# Minibinder variants against Macoilin

The binder covers a long helical surface of Macoilin, where leucines, a methionine and a phenylalanine form a nonpolar stripe interspersed with polar and charged side chains. It is a 91-residue minibinder that meets this surface mainly through helices 1 and 4.

Target sequence: MDMKVKEEQIRELELKVQELRKYKENEKDTEVLMSALSAMQDKTQHLENSLSAETRIKLDLFSALGDAKRQLEIAQGRKAGAHMGR

Starting binder: SDDDVDPEDLEEYRESLLAAGQRWIDYVRAALAGFPVAVAAVDEIERGGWLDSLRRRLESAGSGDEATAIYVAARREFKRQIFDRVRRALQ

Predicted complex (target, then binder):
Amino acid sequence: MDMKVKEEQIRELELKVQELRKYKENEKDTEVLMSALSAMQDKTQHLENSLSAETRIKLDLFSALGDAKRQLEIAQGRKAGAHMGR
Amino acid sequence: SDDDVDPEDLEEYRESLLAAGQRWIDYVRAALAGFPVAVAAVDEIERGGWLDSLRRRLESAGSGDEATAIYVAARREFKRQIFDRVRRALQ
């Protein structure tokens, strides 16, 4: 009788220890994963900042090319004549 | 303001944005190489036809401003999808 009660208590404690070990493993895994997400955010943010600056430069150059072509044609008189009523 | 944009220049600009989209995928994959779950997410999004979708959307752009807005929005959506997939995988 007394031995069966102690054996049952031991089994219950072992199950509880296993549950606590799973919880600790999950908590550790969560901390590692949250740190990885933060690192991912930092890496992608730096990349996005660089590409956003490049993208602005590309658009500015494209617009400047268009402006330069229009000014050249005005100076040559071709676009103004064509625009006004060819 | 692109009223007098040379159509050949606009096409070349759209192509340059598509090439930048390919580089975006490559750079993000490389930056996240230490995180296999994130790399898998990048690969899944690429297999889903993100570049083909970007190409189709860029073909509808009638100006440099429109094409640029399309590309920037697509890049932001790619990043959002990566984090969404990673978060779901960690659940």

All structures and binding outcomes here are computed, and none is measured. Each mutant carries a swap in the binder and is compared with the reference, the best design up to that point. The starting binder is the first reference.

1. D9M replaces a helix 1 aspartate that rests against target L65 and forms a salt bridge with target K69. If this swap is made, the binder is predicted to bind worse, so D9 stays. The mutant cannot be placed reliably on the target. Methionine could suit a leucine neighbour, but it has no charge to pair with lysine, which may explain the loss.

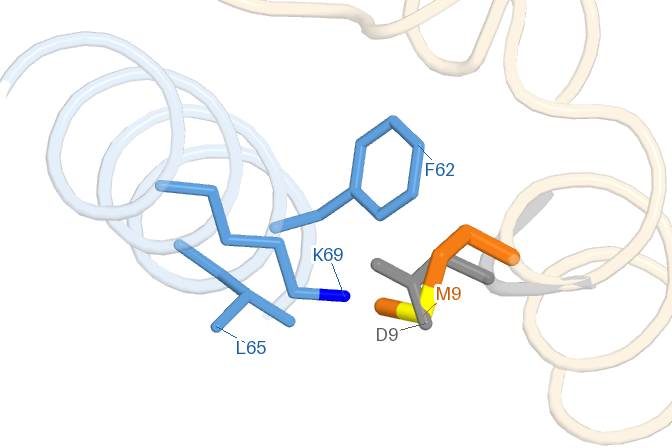
D9M laid onto the reference pose near target F62, L65 and K69, with the old side chain gray, the new one orange and target residues blue. Each close-up shows one of several predicted models, with close polar atoms joined by dashes; the description keeps to bonds found in a majority of the models.

2. D9V puts a small, branched side chain in place of the same aspartate beside target L65 and K69. The sequence containing D9V is expected to bind more loosely and is set aside. Its position on the target is also uncertain. Nonpolar residues of different shapes both fall short, which points to the missing negative charge.

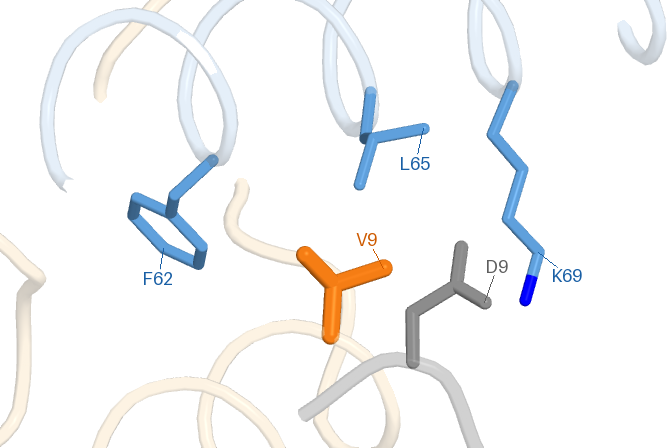
D9V with target F62, L65 and K69.

3. K79L changes a helix 4 lysine that lies against target T44. The prediction for K79L: a worse binder, so K79 is retained. No dependable pose emerges. Target Q41, Q45 and E48 make this neighbourhood polar, and it plausibly suits a flexible side chain with a charged tip better than a leucine.

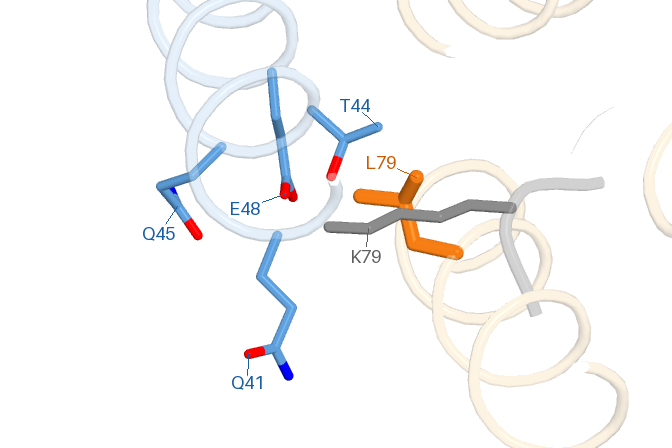
K79L with target Q41, T44, Q45 and E48.

4. F35A removes the ring of a loop phenylalanine that covers target A36 and M40. If the binder takes on F35A, its predicted engagement with the target is impaired, and the swap is dropped. The modelled complex is too uncertain to read, but alanine is probably too short to cover this patch.

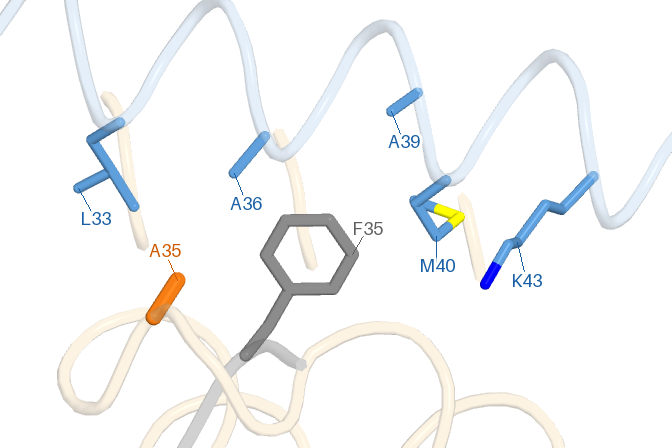
F35A with target L33, A36, A39, M40 and K43.

5. L32E introduces an acid where a helix 1 leucine sits against target M40 and T44. With this swap, the binder is expected to bind far worse, so L32 stays. No clear binding arrangement is found. A carboxylate pressed against methionine would likely lose its surrounding water without gaining a charged partner.

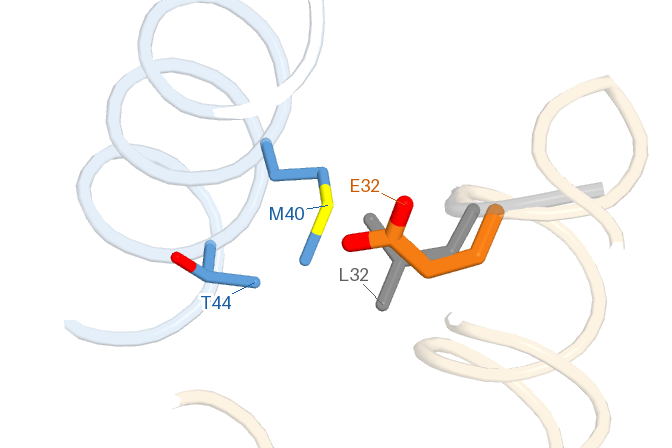
L32E laid onto the reference pose, with target M40 and T44.

6. L32R puts a positive charge at the same leucine contact with target M40 and T44. The sequence containing L32R is predicted to bind far more loosely and is discarded. It too lacks a reliable pose. Since either charge is so costly, the position appears to need a compact nonpolar side chain.

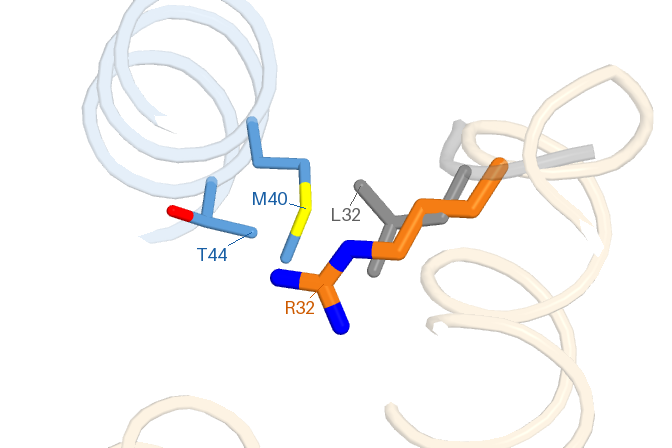
L32R laid onto the reference pose, with target M40 and T44.

7. D65E lengthens a helix 4 aspartate that only grazes target L59. The computed result for D65E: a better binder, which becomes the reference. The glutamate brushes target S63 as well as L59. Its extra reach may help, although such faint contacts do not fully explain the gain.

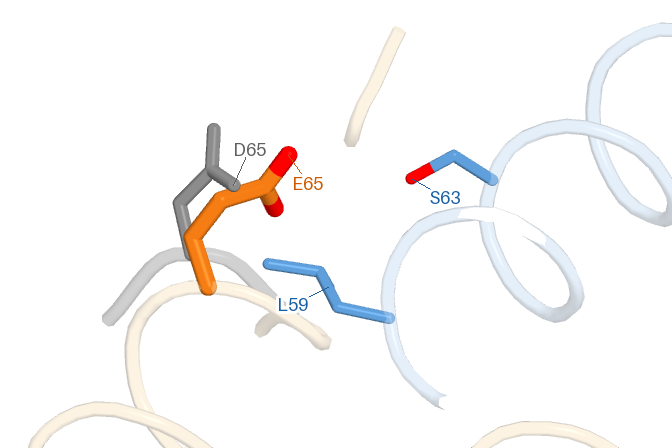
D65E with target L59 and S63.

8. Y27L exchanges a helix 1 tyrosine that lies across target L47 and L51 in the reference. If the binder takes on Y27L, its modelled engagement is roughly preserved, and the reference keeps Y27. Leucine reaches both target leucines, though binder A38 loses contact with target M40. Nonpolar bulk seems to matter more here than the ring or its hydroxyl.

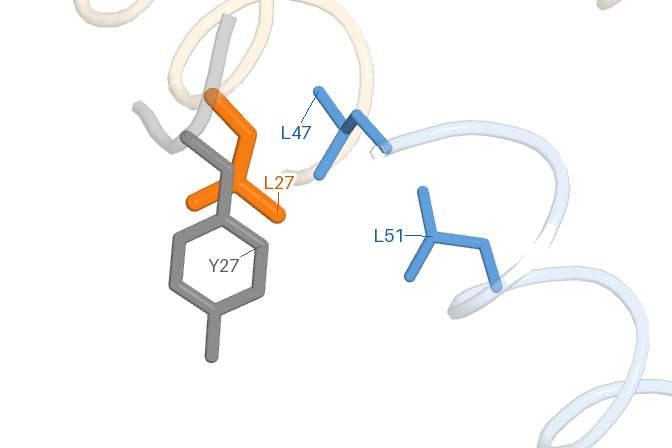
Y27L with target L47 and L51.

9. L17M alters a helix 1 leucine that leans on target K58. If this swap is made, the binder is predicted to bind better, and L17M joins D65E in the reference. Methionine itself only skims target K58. Elsewhere, binder R75 trades its hydrogen bond to target T55 for one to S52, while binder K79 gives up a hydrogen bond to target Q45 and settles against E48. The benefit may come from this wider adjustment.

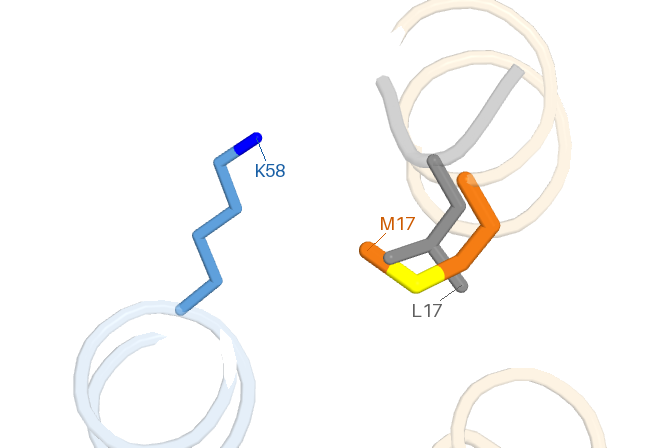
L17M with target K58.

10. E65S shortens and neutralizes the glutamate, which now rests against target L59. The sequence containing E65S is computed to bind more loosely, so E65 stays. Serine hardly reaches that leucine. Among other shifts, binder L10 leaves target F62, binder Y13 loses its hydrogen bond to the target L59 backbone, and binder D6 moves its salt bridge from target K69 to R70. Both aspartate and serine trail glutamate, suggesting that length counts here.

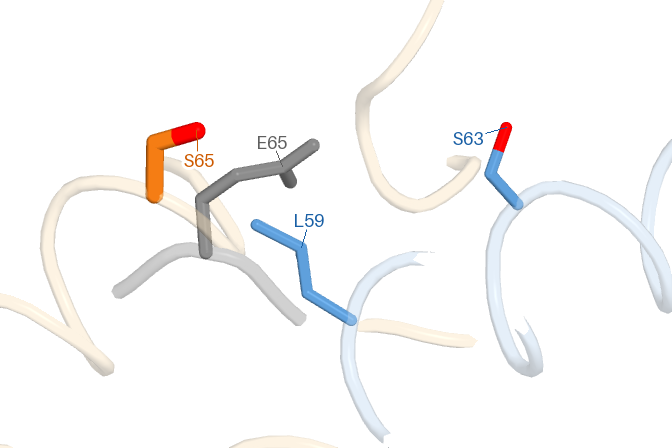
E65S with target L59 and S63.

11. R87L replaces a helix 4 arginine in glancing contact with target L37. The prediction for R87L: essentially no change in binding, and the swap is not carried forward. Leucine fits more closely against target L37, but a closer fit near the end of the interface apparently adds little.

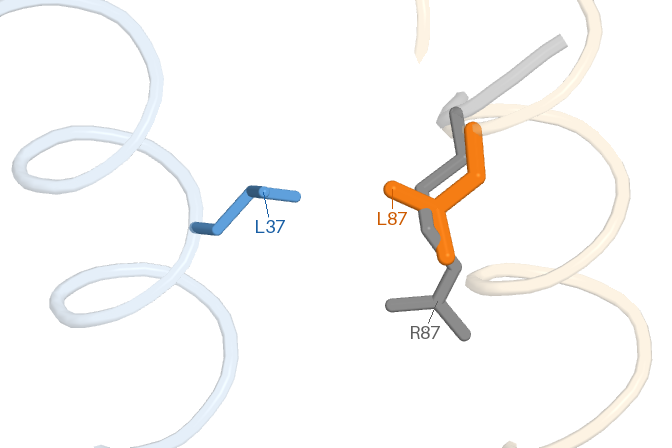
R87L with target L37.

12. L10M changes a helix 1 leucine that meets the ring of target F62. If the binder takes on L10M, its engagement is expected to stay about the same, so L10 remains. Methionine meets the same ring, and either nonpolar side chain seems able to supply this contact.

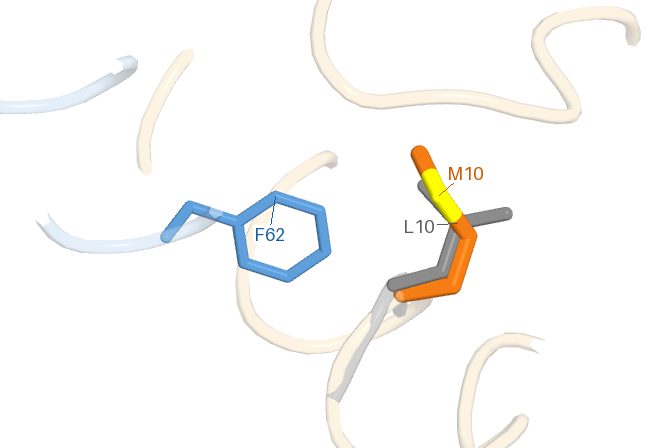
L10M with target F62.

13. V28M extends a helix 1 valine that touches target L47. With this swap, the binder is predicted to bind about equally well, and V28 is kept. Methionine reaches target T44 as well as L47, and binder R75 gains a hydrogen bond to target T55. There appears to be room for the longer chain, but the cost of ordering it may offset the added contacts.

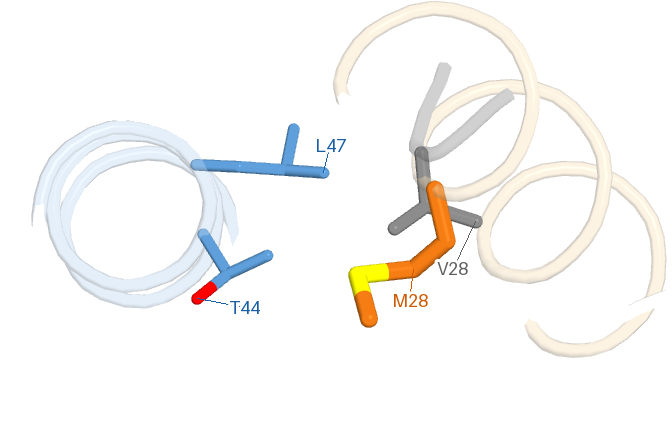
V28M with target T44 and L47.

14. K79W replaces the lysine, which now hydrogen bonds to target Q41, lies along T44 and E48, and forms a salt bridge with E48. The sequence containing K79W is modelled as binding far more loosely and is rejected. Tryptophan still touches target T44 and hydrogen bonds to E48, but the salt bridge and the Q41 bond are gone. Binder W24, L32 and F35 also lose contact with target L47, T44 and K43, respectively. As with K79L, losing the charged tip probably hurts, and the bulky ring may also unsettle neighbouring packing.

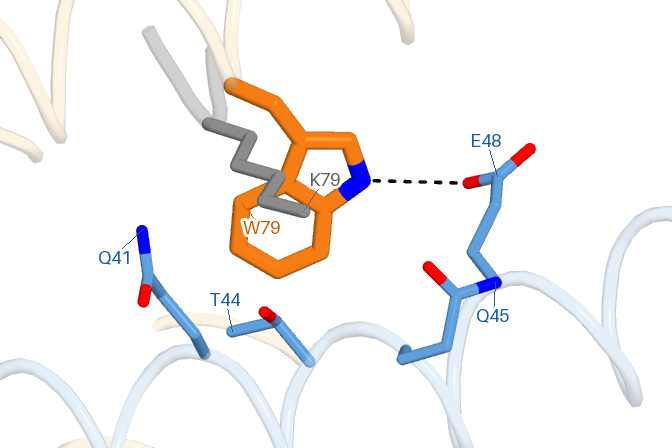
K79W with target Q41, T44, Q45 and E48.

15. R75L exchanges a helix 4 arginine that runs along target L51 and hydrogen bonds to target S52. The computed result for R75L: a far worse binder, so R75 stays. Leucine keeps the nonpolar contact but cannot make the hydrogen bond. Binder Y27, L32 and F35 each lose some packing, and new contacts, including a salt bridge from binder R76 to target E48, do not compensate. The arginine's polar head likely helps hold the helices in register.

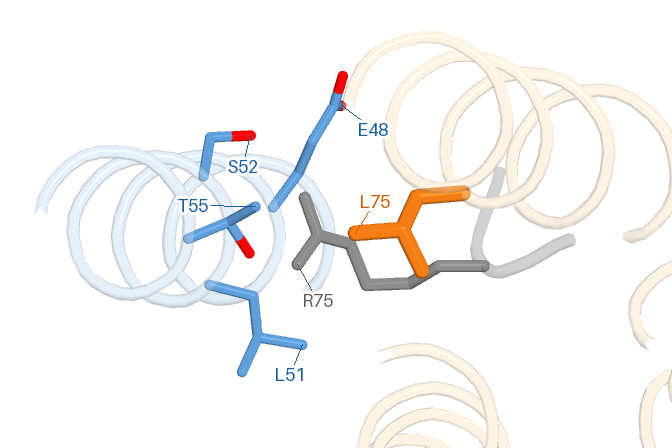
R75L with target E48, L51, S52 and T55.

16. A31Y puts a large ring on helix 1, where alanine makes only slight contact with target K43. If the binder takes on A31Y, its predicted engagement is severely impaired, and A31 is retained. The mutant has no trustworthy pose. One reading is that alanine occupies a narrow gap, where tyrosine would push the chains apart.

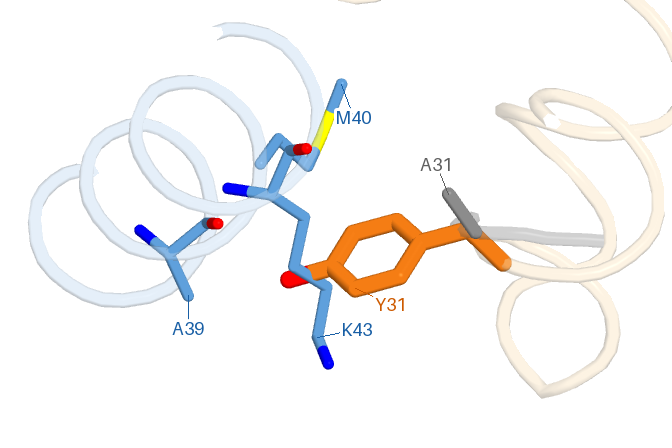
A31Y laid onto the reference pose, with target A39, M40 and K43.

17. Y13Q replaces a helix 1 tyrosine that nestles among target K58, L59 and F62 and hydrogen bonds to the L59 backbone. If this swap is made, the binder is expected to bind far worse, so Y13 stays. The new contacts cannot be assigned with confidence. Glutamine can form hydrogen bonds, but it presumably cannot replace the broad aromatic surface.

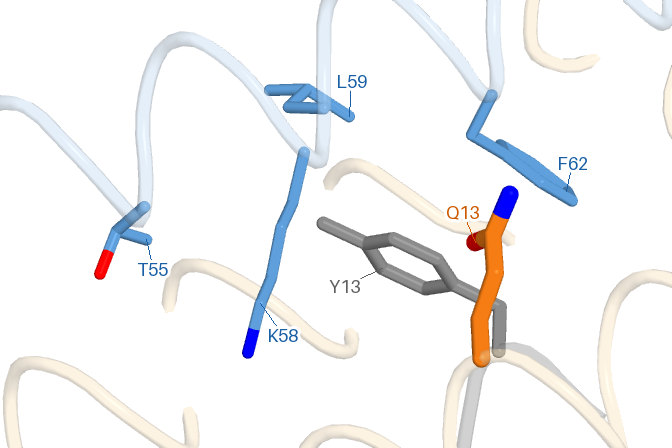
Y13Q laid onto the reference pose, with target T55, K58, L59 and F62.

18. W24F reduces the ring size of a helix 1 tryptophan that touches target L47, E48 and L51. The sequence containing W24F is predicted to bind more tightly and becomes the reference. Phenylalanine contacts only target L51. Binder R75 takes over the salt bridge to target E48 from binder K79 and gains a hydrogen bond to target T55. The smaller ring may give this arginine room for a better arrangement.

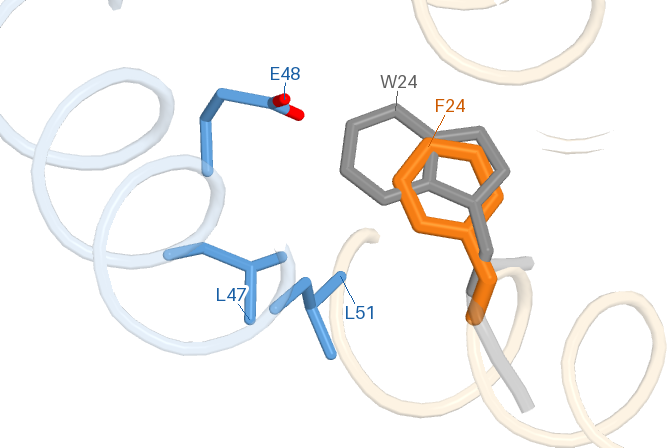
W24F with target L47, E48 and L51.

19. F35R puts a long, charged side chain in place of the loop phenylalanine, which now spans target A36, A39, M40 and K43. The prediction for F35R: no appreciable change in binding, and F35 is kept. Arginine retains only the contact with target M40, while binder E65 settles against target L59. Its long stem may cover the methionine in a way that alanine cannot.

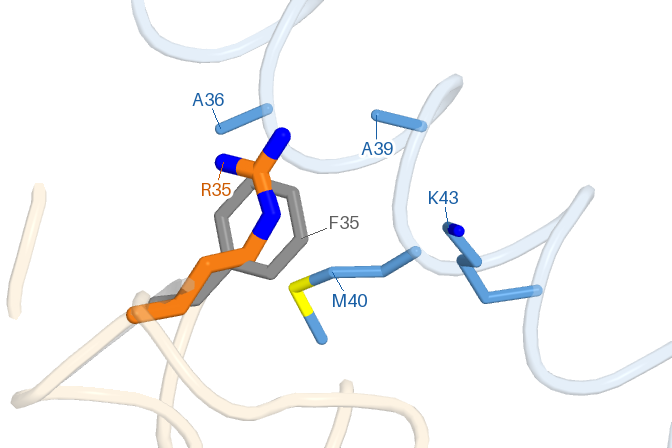
F35R with target A36, A39, M40 and K43.

The best design overall is D65E+L17M+W24F. It is predicted to bind far better than the starting binder, and its interface is modelled with confidence.

Final binder: SDDDVDPEDLEEYRESMLAAGQRFIDYVRAALAGFPVAVAAVDEIERGGWLDSLRRRLESAGSGEEATAIYVAARREFKRQIFDRVRRALQ

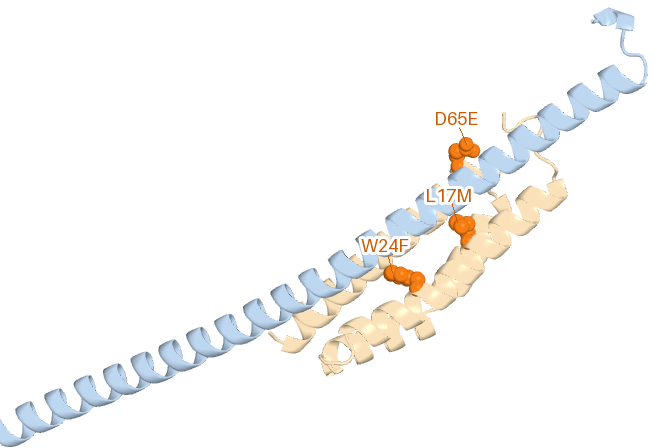
The final complex, with the target pale blue, the binder pale orange and the side chains of D65E+L17M+W24F as orange spheres.

Against this target, the predictions favor nonpolar side chains along the stripe and charged ones beside its polar residues. The main packing positions are binder 13, with a tyrosine against target K58, L59 and F62, and binder 32, with a leucine against target M40 and T44. Binder 35 needs enough length to cover target M40, and phenylalanine is preferred to tryptophan at binder 24. The favored polar contacts are binder D9 with target K69, binder R75 with target E48 and T55, and binder K79 with target Q41. Glutamate at binder 65 and methionine at 17 also help, perhaps indirectly, while binder 10, 27, 28 and 87 tolerate the nonpolar alternatives tried.

The swaps to avoid in the binder, by these predictions, are a charge at 32, a large ring at 31, loss of the ring at 13, shortening at 35 or 65, and nonpolar replacements for D9, R75 or K79.